Nanobody variants against the putative HNH nuclease YajD

A valine on one of the target's helices sat in the middle of this site, with binder side chains gathered around it. The target was the putative HNH nuclease YajD from Bacillota, and the binder was a nanobody, numbered here sequentially along its chain. Nothing was measured: all structures and outcomes came from computational prediction.

Target sequence: MLKKTCKCGTIISYEKQHCNKCLAEIEKKRKEHQKKYDQEIRYKRDKKYHVFYKSDEWKRVKTLALVRDKGLCQWCLKEGRVRSADVVHHIQEIKKMWEKRLSLDNLVSLCHECHNRHHNKR

Starting nanobody: EVQLVESGGGLVQPGGSLTLSCAASGFTFSTYLMAWYRQAPGKKRELVAGISDSGYYGYMDSVKGRFTISRDNAKNSVYLQMNSLRAEDTAVYYCAAVGVPASTDSYWGQGTLVTVSS

In silico complex, binder last:
């Protein structure tokens, strides 16, 4: 079978363009470029929501939700457990229902455990 | 012993103003969420306003623009400035401390009566 030299000097089959080492390097570089590109797109898309969560309007309605919920995780309380709330969660996600982002009835106080469990199931 | 003592209630004409005060003792006031609730005759107790330990505040829609909540951590006190009072604001007003770690303990005052009547 005919042989040729890869760019790096490794002898390979004529039908191949690159040795296994060079192919791995090319794939690594491609994955790194794709990862950076995906991060930039995600950042631009998510900037609206990032700004919202830093807003005074959010912090004010979050305060009302925490006061209403007495600082307790409501999902733990429903199961008969008492746990401090760590976050205020949007029942309907603001990416799907922007107009309800400040609606108190769309908010529930949760501990990190309950909040993470919800997101992991998605 | 935890105590919350409301004061400043009274009889006032529609359109008038009152300032409610709540003096707190027996706990680390600065770390608590503080709130005002009210209960009208024959109705359930309802949230009026809340204020976080860092000073962010919120109001229920029925009082937004008319009521102002504030706190003074040096005096262990929370206040409710009530302006443009209406007959439907008539209620017993309660001060509450919430946000205690991993506890069902919410501390309540005894209440102060606000009557808005012509």
């Amino acid at each position: 079978m005919l042989k040729k030299t890869c760019k790096c000097g490794t002898i390979i089959s004529y039908e191949k363009q690159h040795c296994n080492k060079c192919l791995a390097e090319i794939e690594k570089k491609r994955k790194e470029h794709q990862k950076k590109y995906d991060q930039e797109i995600r950042y631009k898309r998510d900037k609206k929501y990032h700004v919202f969560y830093k807003s005074d309007e959010w912090k004010r309605v979050k305060t009302l939700a925490l006061v209403r919920d007495k600082g307790l995780c409501q999902w733990c309380l429903k199961e008969g457990r008492v746990r401090s709330a760590d976050v205020v969660h949007h029942i309907q996600e603001i990416k799907k229902m922007w107009e309800k982002r400040l609606s108190l009835d769309n908010l529930v106080s949760l501990c990190h455990e309950c909040h993470n469990r919800h997101h992991n199931k998605r | 012993e935890v105590q919350l003592v409301e004061s400043g209630g009274g009889l006032v004409q529609p359109g008038g103003s009152l300032t409610l005060s709540c003096a707190a003792s027996g706990f680390t006031f600065s770390t608590y969420l503080m709130a005002w609730y009210r209960q009208a005759p024959g109705k359930k107790r309802e949230l009026v306003a809340g204020i976080s330990d860092s000073g962010y505040y919120g109001y229920m829609d029925s009082v937004k623009g008319r009521f102002t909540i504030s706190r003074d951590n040096a005096k262990n006190s929370v206040y409710l400035q009530m302006n443009s009072l209406r007959a439907e604001d008539t209620a017993v007003y309660y001060c509450a401390a919430v946000g205690v770690p991993a506890s069902t303990d919410s501390y309540w005052g005894q209440g102060t009566l606000v009557t808005v009547s012509s």

That valine, target V67, lay against binder L33, A35, Y37 and L47. CDR2 met target D56, K59, R60 and T63, while CDR3 reached the target's loop residues K70 and V82. Each round made one change to the template, meaning the best design so far.

The first change was Y57L in CDR2, where the tyrosine rested on target R60 and hydrogen-bonded to it. Computed binding went down. The variant had no reliable pose, so its contacts could not show what made leucine unsuitable.

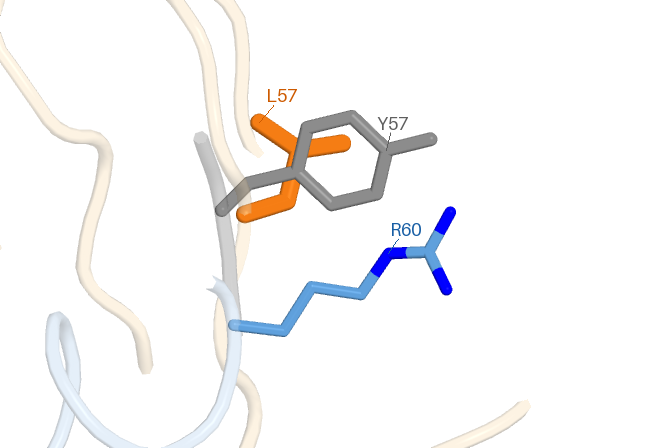
Y57L beside target R60, with the old side chain in gray, the new one in orange and the target residue in blue. Only one of the repeated predictions is pictured each time, with dashes for its possible hydrogen bonds; the text follows the consensus of the predictions, so the two can differ.

Next door, binder Y56 lay across target D56 and K59 and hydrogen-bonded to the lysine. Y56A was predicted to impair binding. The complex could not be placed with confidence, perhaps because a methyl group covers little of the surface that a ring does.

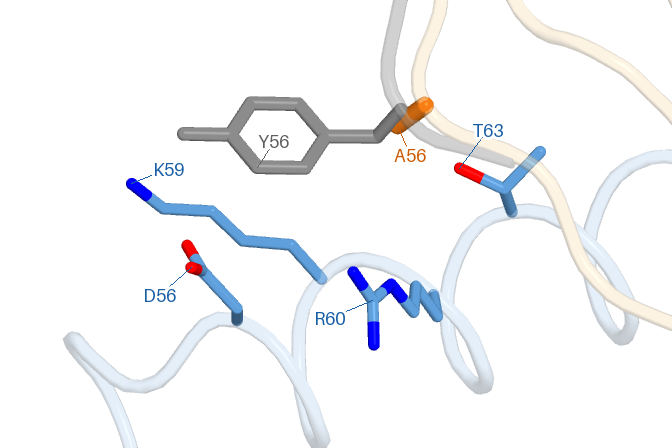
Binder Y56A with target D56, K59, R60 and T63.

In CDR3, T104G removed a side chain that touched target V82. Computed binding stayed about level, and the template was kept. Glycine made no consistent contact, and binder Y37 lost its packing against target V67, suggesting that neither contact contributed much here.

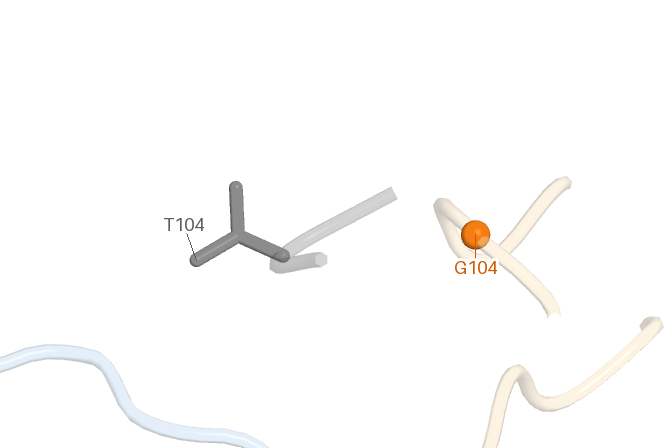
T104G, with the old binder overlaid on the new pose and no target residue near enough to draw.

G99S added a side chain where CDR3 only grazed target G71. The variant was predicted to bind about as well and was not adopted. Serine also just brushed G71. Elsewhere, binder Y56 gained contact with target R60 and binder W108 with target K70, while Y37 lost its packing on target V67, with no apparent net effect.

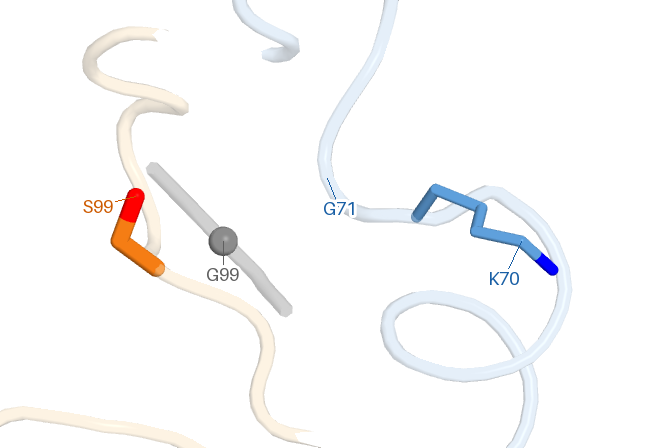
G99S near target K70 and G71.

Binder S106, also in CDR3, was just within reach of target K70. S106N was predicted to improve binding and became the template. Asparagine packed against K70 and hydrogen-bonded to its backbone, so longer reach probably helped. Binder W108 also met K70 and Y37 lost its V67 packing, but both shifts had accompanied G99S without benefit.

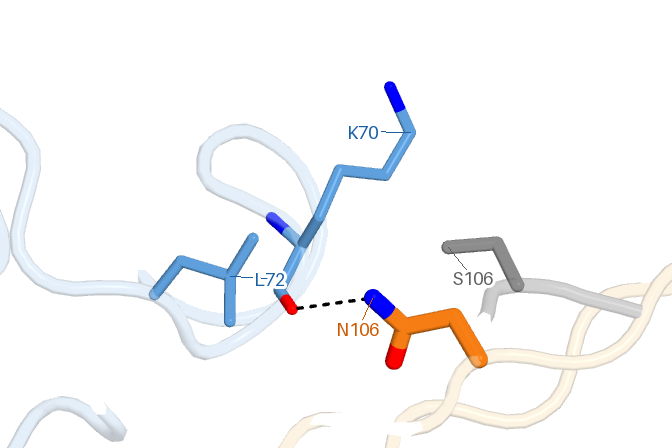
S106N alongside target K70 and L72.

A35Y put a large ring in CDR1, where alanine sat against target V67. Computed binding fell steeply. No dependable pose emerged, most likely because there was no room for tyrosine over the central valine.

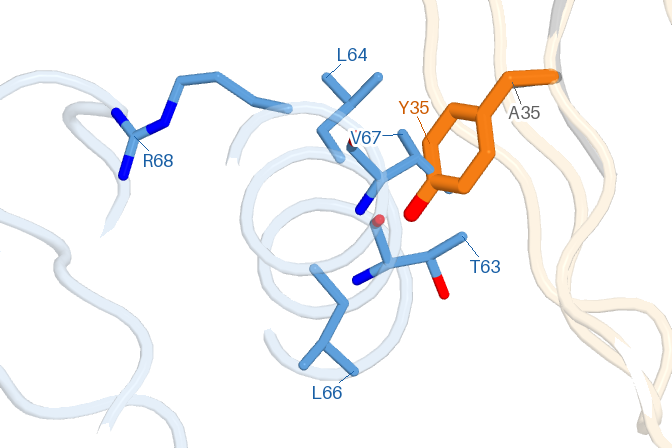
The A35Y variant overlaid on the earlier design's pose, with target T63, L64, L66, V67 and R68.

Y57T replaced a tyrosine that, in the current template, only skimmed target R60. Computed binding went up, and the change was carried forward. Threonine hardly touched R60 either, but binder L47 gained target L64, and binder Y56 packed on R60 and switched its hydrogen bond from target K59 to D56. The benefit may have come from neighbours settling differently. Smaller size alone would not explain it, given the leucine result on the earlier template.

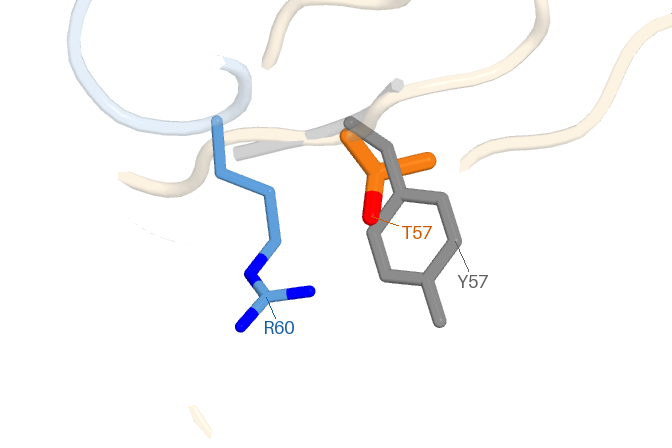
A close view of Y57T and target R60.

S52T added a methyl group to a CDR2 serine lying against target T63. This variant was predicted to bind far worse. It gave no trustworthy pose, and the likely reading is that the space was too tight for a branched side chain.

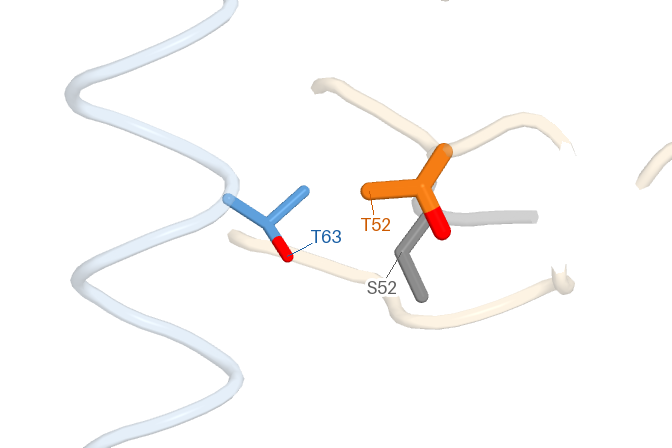
S52T next to target T63.

Binder V100 in CDR3 touched target G71 and A85, and V100T swapped one of its methyls for a hydroxyl. The change was predicted to impair binding. A backbone hydrogen bond to target S84 replaced the packing. Since the two side chains have similar shapes, the cost may have come from putting a polar group in a largely nonpolar spot.

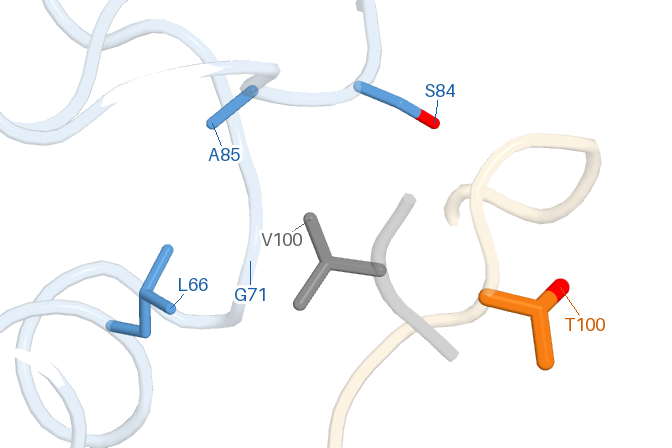
V100T among target L66, G71, S84 and A85.

Y56N replaced the binder ring that now spanned target D56, K59 and R60 and hydrogen-bonded to the aspartate. Computed binding dropped sharply. Asparagine kept only the K59 contact, and binder P101 lost its backbone hydrogen bond to target S84. A short amide apparently could not cover this stretch of helix.

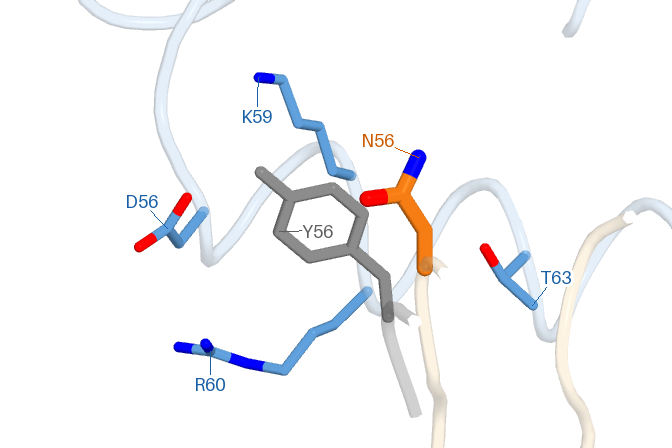
Binder Y56N beside target D56, K59, R60 and T63.

Y56D exchanged the same ring, with its three target partners, for a carboxylate. Binding was predicted to be much worse. The binder's new aspartate touched target K59 but sat near the target's own D56, probably adding charge repulsion to the loss of packing.

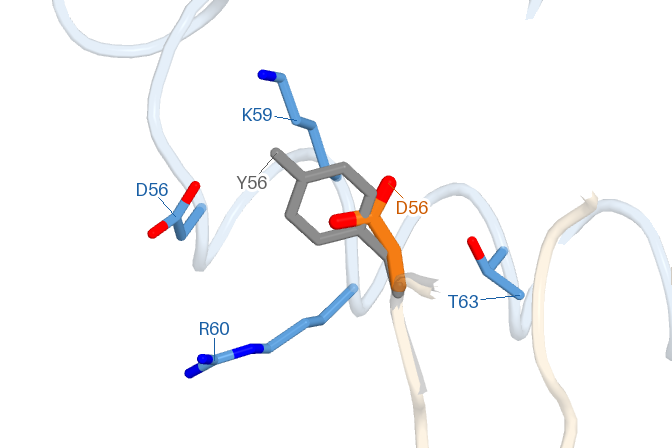
Binder Y56D shown with the target's D56, K59, R60 and T63.

By now binder T104 nestled among target L72, V82, R83 and S84. With T104F, computed binding went down. Phenylalanine touched target L77 and V82 instead, while binder P101 lost its bond to S84 and binder N106 its packing on target K70. The bulky ring seems to have displaced the surrounding loop.

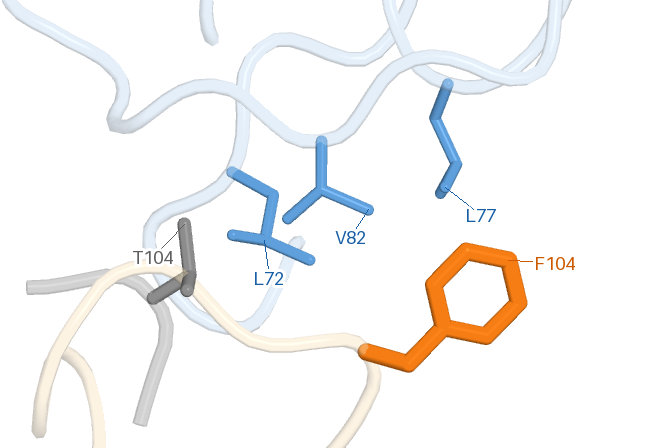
T104F near target L72, L77 and V82, with the old binder overlaid on the new pose.

N106F replaced the asparagine that lay on target K70 and hydrogen-bonded to its backbone. The variant was predicted to bind better and became the template. Phenylalanine kept the packing without the bond, and binder S103 gained a backbone hydrogen bond to target S84. Lysine has a long hydrocarbon stem, and covering it plausibly explains the gains from both asparagine and phenylalanine.

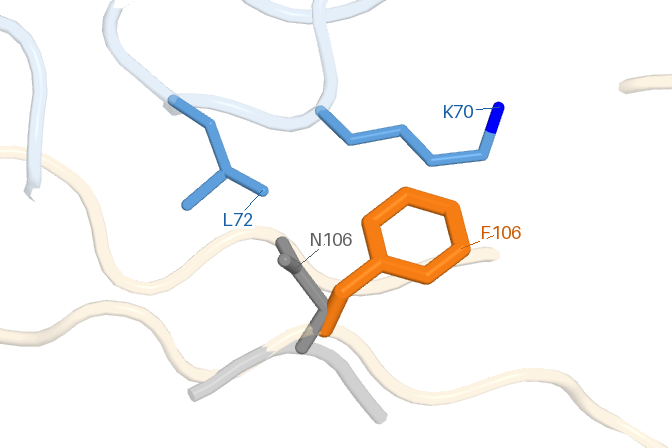
A close view of N106F with target K70 and L72.

A35M tried a long, flexible side chain in place of the alanine against target V67. It was predicted to impair binding severely. As with tyrosine, the pose was uncertain, which suggests that even a flexible hydrophobic residue was too large.

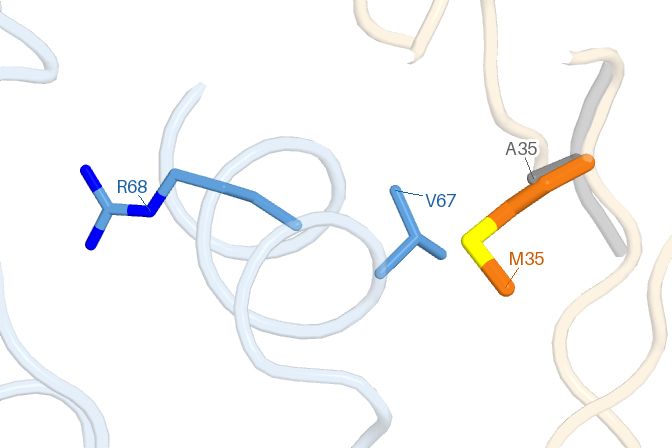
The A35M variant superimposed on the earlier design's pose, beside target V67 and R68.

Y56F removed the hydroxyl from the binder ring lying on target D56, K59 and R60. Computed binding was essentially unchanged, and the template kept its tyrosine. Phenylalanine held all three contacts, pointing to the ring as the useful part.

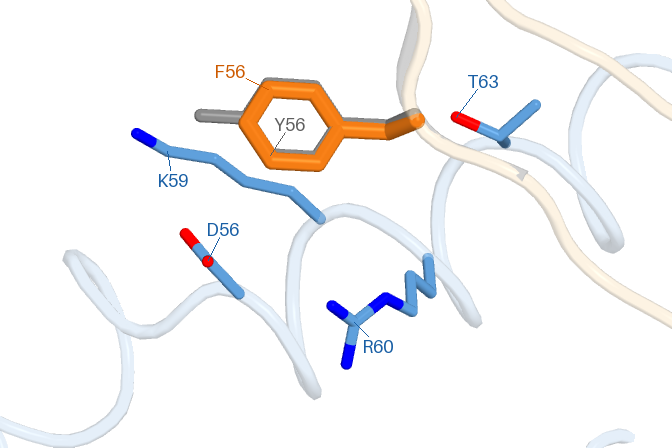
Binder Y56F alongside target D56, K59, R60 and T63.

V100G stripped away a side chain that touched target L66, G71 and A85. Predicted binding hardly moved, and valine stayed. Glycine had no stable contact, and binder P101 and S103 lost their backbone bonds to target S84. The contacts do not explain why those losses cost so little.

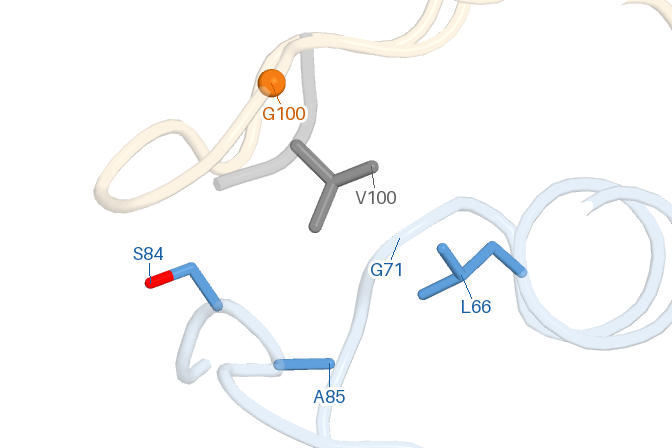
V100G with target L66, G71, S84 and A85.

The best design overall was the template produced by N106F. It differed from the start by Y57T and S106F, had a confidently modelled interface, and was predicted to bind far better.

Final nanobody: EVQLVESGGGLVQPGGSLTLSCAASGFTFSTYLMAWYRQAPGKKRELVAGISDSGYTGYMDSVKGRFTISRDNAKNSVYLQMNSLRAEDTAVYYCAAVGVPASTDFYWGQGTLVTVSS

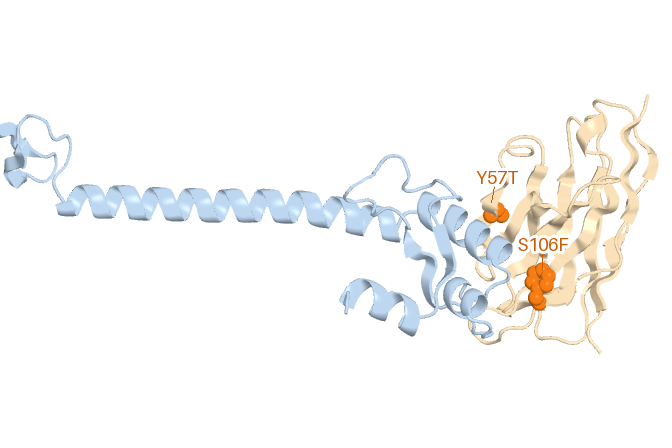
The final complex, with the target in pale blue, the binder in pale orange and the side chains that differ from the start as orange spheres.

The predictions favored a binder that fitted closely around target V67, using L33, A35, L47 and V98 for packing and Y37 for a hydrogen bond to the backbone. Small residues suited the closest approaches to the helix: alanine at binder position 35 and serine at 52. Position 56 needed an aromatic ring across target D56, K59 and R60, with the hydroxyl optional, and threonine did best at 57, probably indirectly. In CDR3, the predictions preferred phenylalanine at 106 against target K70, while positions 100 and 104 each tolerated glycine on the template tested. They argued against added bulk at binder positions 35, 52 and 104, leucine at 57, threonine at 100, and small, short polar or acidic residues at 56.